# Nanobody designs against the VWFC domain of rat intestinal mucin-like protein

Target, the VWFC domain of intestinal mucin-like protein from Rattus norvegicus: CGCVGPDNVPREFGEHFEFDCKDCVCLEGGSGIVCQPKKCARGNLTTCEEDGTYLVVEADPDDKCCNTTSCK

Starting nanobody, numbered sequentially along its chain: QVQLVESGGGLVQPGGSLRLSCAASGFTFEDHDMNWVRQPPGKGLEWVSGIKADDGERTYADSVEGRFTIIRDNDKKMVYLQMTSLKTEDTAVYYCARYVYYEHGGYLDHEGQGTQVTVSS

Modelled complex:
């Protein structure tokens, strides 16, 4: 009555967990486990609006699955 | 990079029809089972339908069987969900997902922003 995902850990239907920098949930029916890329609080810039600046991407010290972005 | 881009959602009355599209890139599309999942407002994700890569077998959740049809086009790298006889309960953000194998099984991976379907009178 549940899922066993890629981490070989039994989960209950509706249980959320993190795997390989993804947010996952155990669903009943279908294939069981559904994952999406972890939503990061920072690091969402893709372009810089200000002339003469460029995008800088650095690792997020608070979350190894995420980056920070800034324009410098 | 793996991309899945959903489109085709909208506002529709009960009993109406919509066709959702999912454009895939950045992976060998024809090697992966493809699926649709949905998230109703304020609720968790729900699996909707799947289509197998090897033989094209289609599967559906009980709540949509007979009303929805999943279609894949390997040449165009597209997955579609033809929805008919829509109900207010079908209101949700719809995501397409690819099946990813791991050493102890697999999981559905959805990467897109989803497409909103609203069924309201």
């Amino acid at each position: 009555c549940g899922c066993v995902g890629p981490d070989n850990v039994p989960r209950e239907f509706g249980e959320h967990f993190e795997f390989d920098c993804k947010d996952c949930v155990c669903l009943e029916g279908g294939s069981g486990i559904v994952c999406q890329p972890k939503k990061c609080a920072r690091g969402n810039l893709t372009t810089c609006e200000e002339d003469g600046t460029y995008l800088v991407v650095e690792a997020d010290p608070d979350d190894k699955c995420c980056n920070t972005t800034s324009c410098k | 990079q793996v991309q899945l881009v959903e489109s085709g959602g909208g506002l529709v009355q009960p009993g109406g029809s919509l066709r959702l599209s999912c454009a895939a890139s950045g992976f060998t599309f024809e090697d992966h089972d493809m699926n649709w999942v949905r998230q109703p407002p304020g609720k968790g994700l729900e699996w909707v339908s799947g289509i197998k890569a090897d033989d094209g077998e289609r599967t559906y959740a009980d709540s949509v069987e007979g009303r929805f049809t999943i279609i894949r086009d390997n040449d165009k790298k597209m997955v579609y969900l033809q929805m008919t006889s829509l109900k207010t309960e079908d209101t949700a953000v719809y995501y397409c997902a690819r099946y990813v194998y791991y050493e102890h099984g697999g999981y559905l991976d959805h990467e897109g922003q989803g497409t909103q379907v609203t069924v309201s009178s």

All structures and binding effects were computed rather than measured.

## The binder's CDR3 loop

Y102L/H104M amounted to a neutral pair of mutations for predicted binding. Neither this design nor the starting one could be placed reliably on the target, so there were no contacts to compare. The starting sequence was retained.

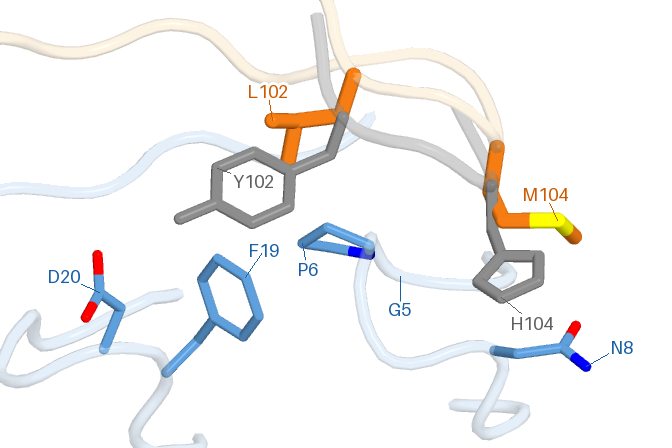
Y102L/H104M, with old side chains in gray, new ones in orange, and target Gly5, Pro6, Asn8, Phe19 and Asp20 in blue. Here and below, any dashes link polar atoms that lie close in one sampled model; the description keeps to bonds found in a majority of the models.

Compared with the starting design, Y107L/L108H probably ranked lower for predicted binding. Its position on the target was also uncertain, leaving no structural explanation, and the pair was dropped.

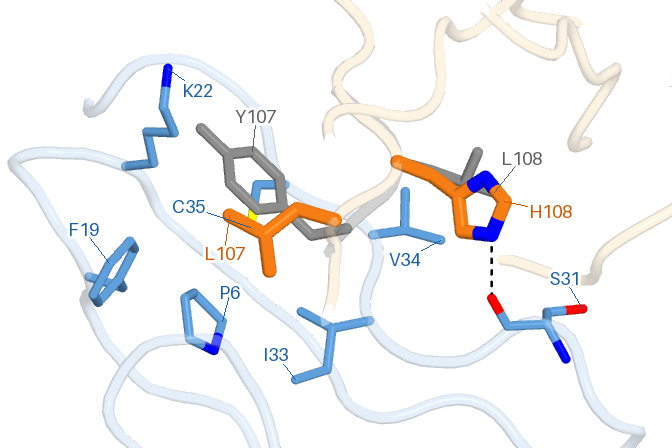
Y107L/L108H with target Pro6, Phe19, Lys22, Ser31, Ile33, Val34 and Cys35.

After D109E, the binder was predicted to hold the target more tightly. The complex had been poorly defined with Asp109, whereas Glu109 lay against target Lys22 and formed a salt bridge with it. Glutamate's extra methylene may have brought the negative charge within reach of the lysine. This became the best design so far.

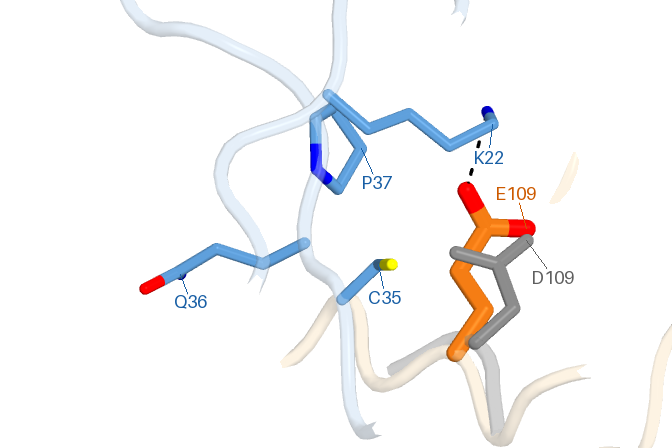
D109E with target Lys22, Cys35, Gln36 and Pro37.

## CDR2 and the CDR3 residues around position 102

Adding R58K/Y101K to the best design so far left its modelled grip about the same. Neither position touched the target consistently, before or after. Binder Tyr102 traded target Phe19 for Gly5 and a hydrogen bond to the Val4 backbone, while binder Glu109 gained target Pro37 and binder Tyr107 lost target Pro6. These shifts may have cancelled out, and the pair was not kept.

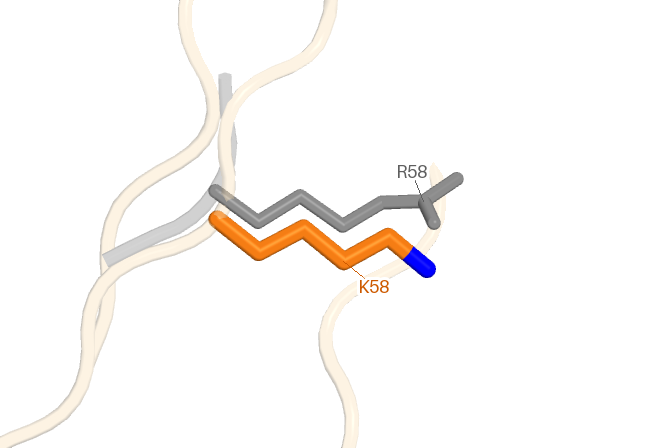
R58K, with no target residue near enough to draw.

Y102F had a neutral influence on predicted binding and was not carried forward. Phenylalanine rested on target Pro6 and Phe19 as tyrosine had, suggesting that the hydroxyl contributed little.

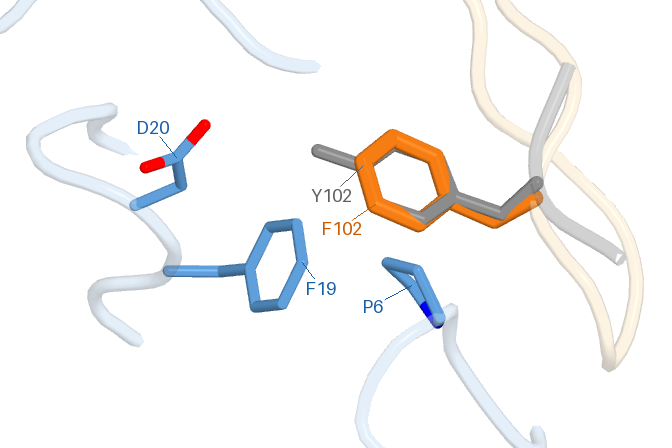
Y102F with target Pro6, Phe19 and Asp20.

As far as computed binding went, Y101R/Y102F was neutral. Arg101, like the tyrosine before it, found no lasting partner, and Phe102 preserved the contacts with target Pro6 and Phe19. Binder Tyr107 lost target Pro6 at no apparent cost. Neither mutation was kept.

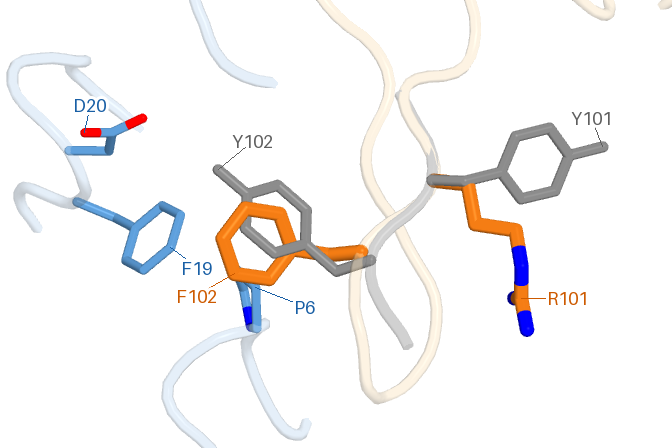
Y101R/Y102F with target Pro6, Phe19 and Asp20.

Y102F/L108W was a downgrade to predicted binding and was discarded. Since Y102F alone had been neutral, the tryptophan was the likely cause. Like leucine, it made backbone hydrogen bonds with target Ile33 and Cys35 and leaned on Val34 between them. Position 102 kept its partners, and binder Glu109 even gained target Pro37, so the contacts did not explain the loss. A bulky, rigid indole may fit poorly beside this target strand.

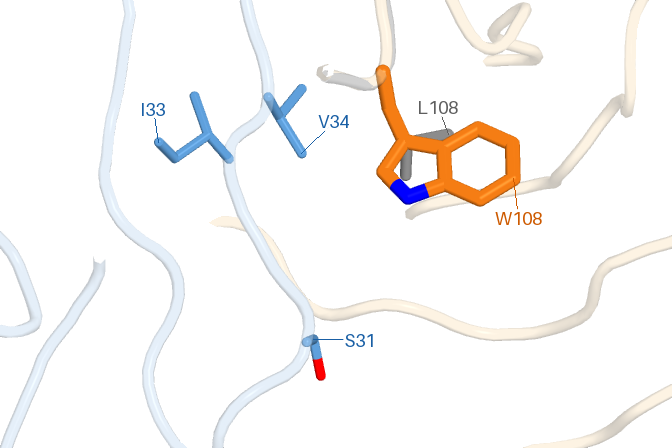
L108W with target Ser31, Ile33 and Val34.

Against the best design so far, Y102N ranked about equally for predicted binding and was not adopted. Asn102 gave up target Phe19 but stayed against Pro6 and hydrogen-bonded to its backbone. The polar contact may have offset the lost ring packing, or this position may simply contribute little.

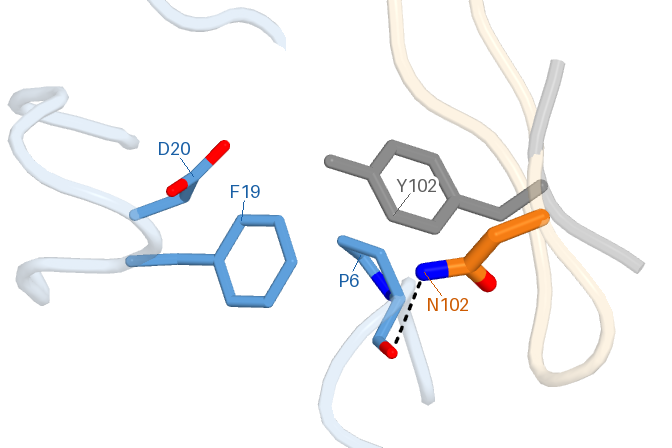
Y102N with target Pro6, Phe19 and Asp20.

With E57K, the binder was expected to hold on about as tightly as before. Neither glutamate nor lysine at this CDR2 position engaged the target steadily, which probably explains why reversing the charge mattered so little. Binder Trp47 picked up target Ser31 without evident benefit, and the mutation was left out.

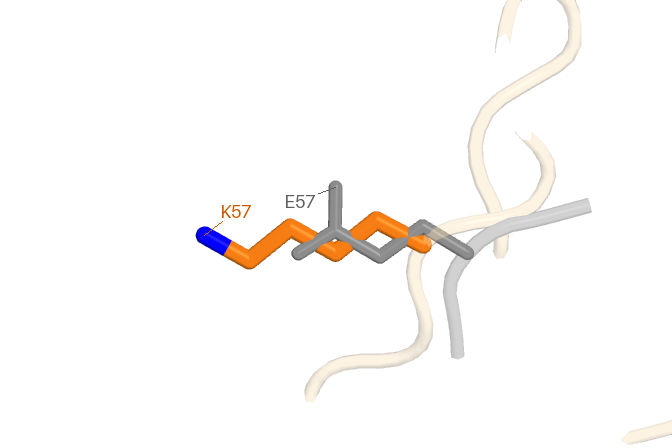
E57K, with no target residue close enough to show.

## The middle and base of CDR3

Introducing H110N loosened the predicted grip, so histidine stayed. Both residues made a backbone hydrogen bond with target Cys35 and lay against Gln36, and asparagine added a hydrogen bond to Gln36. The broad surface of a ring may be worth more here than an extra polar bond, which has to compete with water.

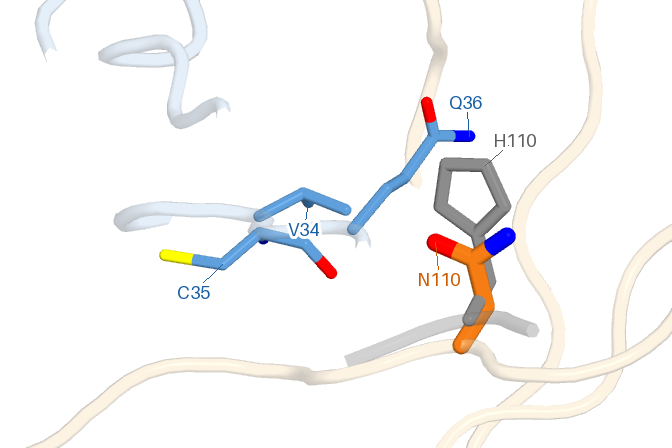
H110N with target Val34, Cys35 and Gln36.

H104S neither favored nor disfavored computed binding and was not retained. Histidine and serine both only grazed target Asn8, so there was probably little to lose. Binder Tyr107 again slipped off target Pro6 without a clear penalty.

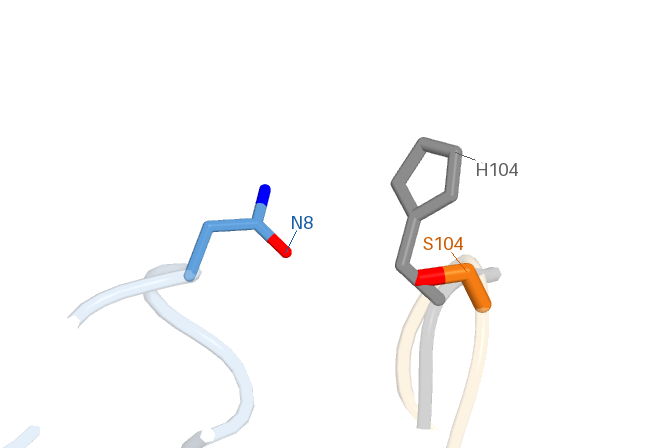
H104S with target Asn8.

For predicted binding, L108M was beneficial and gave the new best design so far. Met108 kept leucine's backbone hydrogen bonds with target Ile33 and Cys35 and its packing against Val34, while binder Trp47 gained target Ser31. That gain had also accompanied the neutral E57K, making it a weak explanation. A flexible, unbranched side chain may settle against the valine better than leucine or tryptophan can.

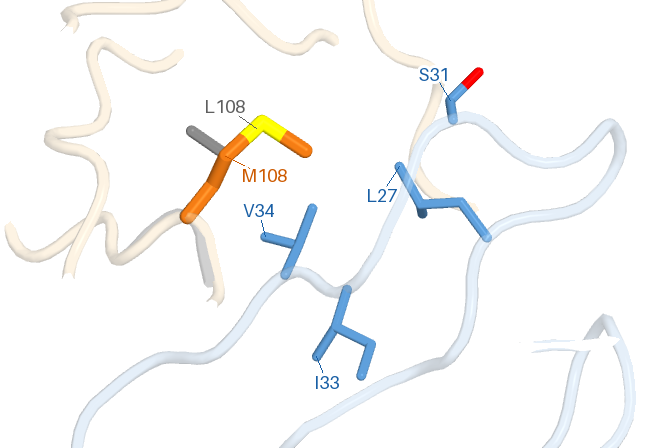
L108M with target Leu27, Ser31, Ile33 and Val34.

G106L was a large downgrade to predicted binding and was rejected. Gly106 had just brushed target Ile33, and leucine made no stable contact at all. Next door, binder Tyr107 lost target Pro6 and Phe19, while binder Tyr102 exchanged target Phe19 for Gly5. Glycine allows backbone shapes that other residues resist, so replacing it may have distorted the loop that presented both tyrosines.

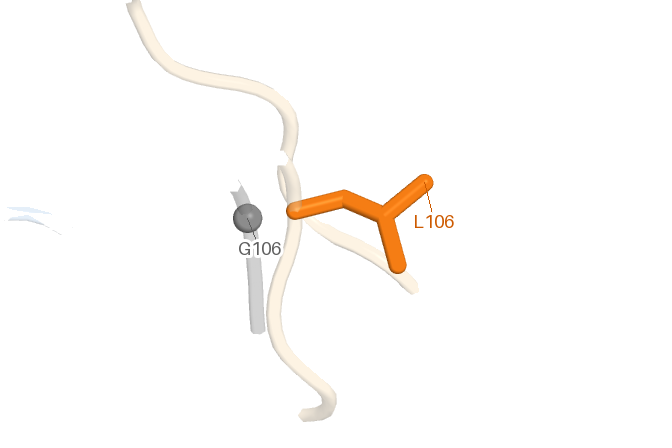
G106L, with no target residue within drawing distance.

## The target's Val34 strand and Pro6–Phe19 patch

Set beside the best design so far, Y102H/H110F ranked higher for predicted binding, and both mutations were carried forward. His102 touched target Pro6 and Phe19 as tyrosine had. Phe110 kept the backbone hydrogen bond with target Cys35 and extended its packing from Gln36 alone to Val34, Cys35 and Gln36. A nonpolar ring covering more of the strand was the more plausible source of the gain, although neither mutation was tested alone.

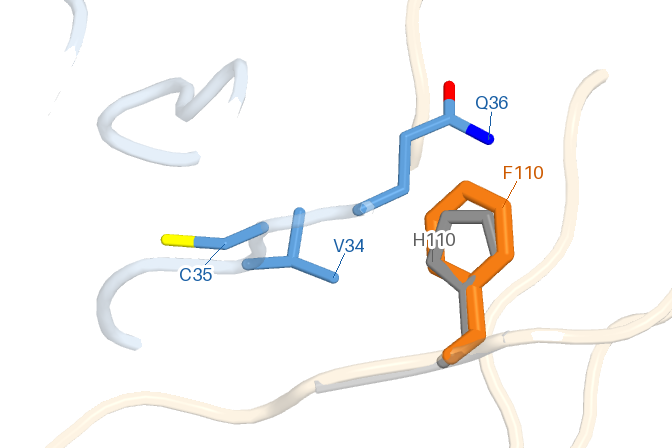
H110F with target Val34, Cys35 and Gln36.

After M108Y/F110S, the modelled binder held the target more loosely, and the pair was dropped. Tyr108 kept methionine's contacts and added a hydrogen bond to the backbone of target Ser31, but Ser110 lost all of phenylalanine's packing, retaining only the backbone bond with target Cys35. Binder Val37 gained target Val34, while binder His104, Tyr107 and Glu111 lost target Pro6, Lys22 and Pro37, respectively. Bulk at 108, the missing ring at 110, or both could have been responsible.

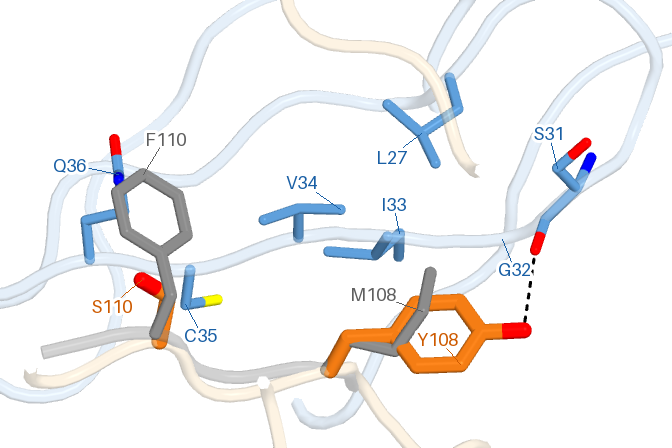
M108Y/F110S with target Leu27, Ser31, Gly32, Ile33, Val34, Cys35 and Gln36.

Putting M108L into the best design so far weakened its computed grip, so methionine remained. Leucine made the same backbone bonds with target Ile33 and Cys35 and also touched Val34. The reversal supported the earlier preference for methionine and suggested a difference in fit too fine to show up as a change of partners.

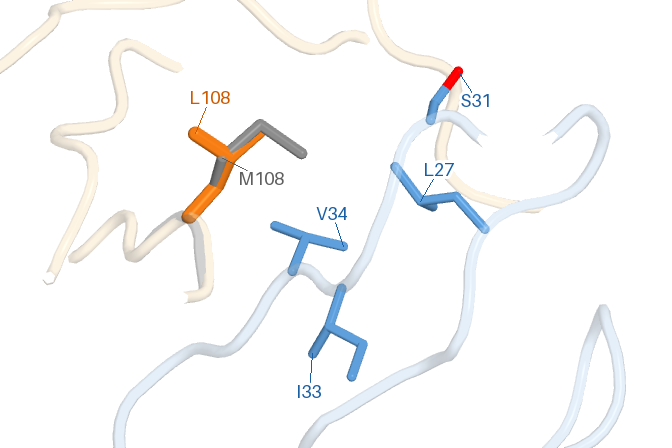
M108L with target Leu27, Ser31, Ile33 and Val34.

H104Q/F110T disfavored predicted binding and was not kept. Gln104 lay against target Pro6 and Asn8, as histidine did by this stage. Thr110 preserved the backbone bond with target Cys35 and both touched and hydrogen-bonded to Gln36, but no longer packed against Val34 or Cys35. Binder Tyr107 and Glu111 again lost target Lys22 and Pro37, respectively. Although the mutations were not separated, the result fitted the idea that a small polar residue at 110 cannot replace a ring.

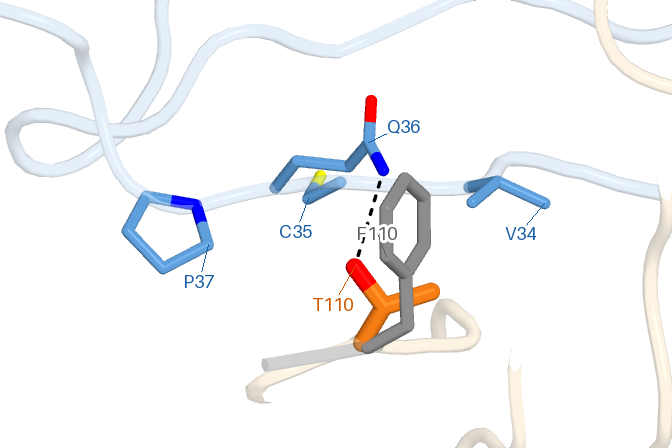
F110T with target Val34, Cys35, Gln36 and Pro37.

In terms of expected binding, H102I/Y107M was detrimental and was set aside. Ile102 maintained histidine's contacts with target Pro6 and Phe19. Met107 still reached target Lys22, Ile33 and Cys35, but lacked tyrosine's contacts with Pro6 and Phe19. The broad ring at 107 may be needed to span both patches, though a cost from isoleucine could not be excluded.

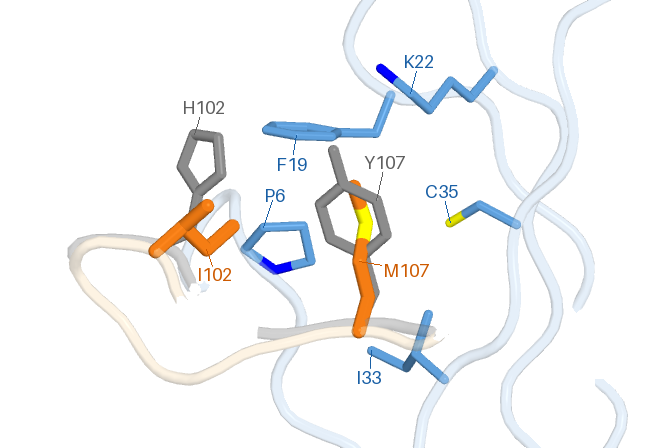
H102I/Y107M with target Pro6, Phe19, Lys22, Ile33 and Cys35.

## The whole interface

The best design overall carried Y102H/L108M/D109E/H110F. It ranked far above the starting nanobody for predicted binding, and its interface was modelled with moderate confidence.

Final sequence: QVQLVESGGGLVQPGGSLRLSCAASGFTFEDHDMNWVRQPPGKGLEWVSGIKADDGERTYADSVEGRFTIIRDNDKKMVYLQMTSLKTEDTAVYYCARYVYHEHGGYMEFEGQGTQVTVSS

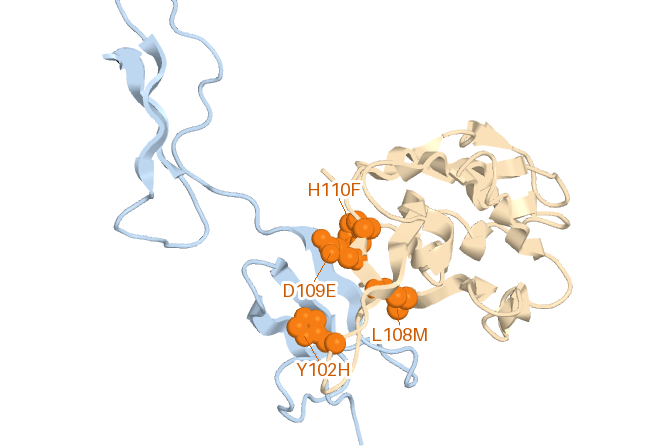
The final complex, with the target in pale blue, the binder in pale orange, and side chains that differ from the start as orange spheres.

The predictions favored a CDR3 that paired with the target's strand through the backbone of binder residues 108 and 110 and covered target Val34 with nonpolar side chains. Flexible methionine did best at 108, and the best design had phenylalanine at 110. Between them, glutamate was preferred to aspartate beside target Lys22, although the final model showed packing there without the earlier salt bridge. Binder Tyr107 linked the strand to target Pro6 and Phe19, probably helped by the flexibility of binder Gly106. Around this core, binder Leu45, Trp47 and Glu111, none of them varied, touched target Val34, Ser31 and Pro37, respectively.

Binder positions 102 and 104 tolerated different side chains, and the mutations at 57, 58 and 101 made little predicted difference. The predictions argued most strongly against leucine in place of Gly106. They also pointed away from small polar residues at 110, large aromatic ones at 108 and loss of the ring at 107, though much of that evidence came from paired mutations.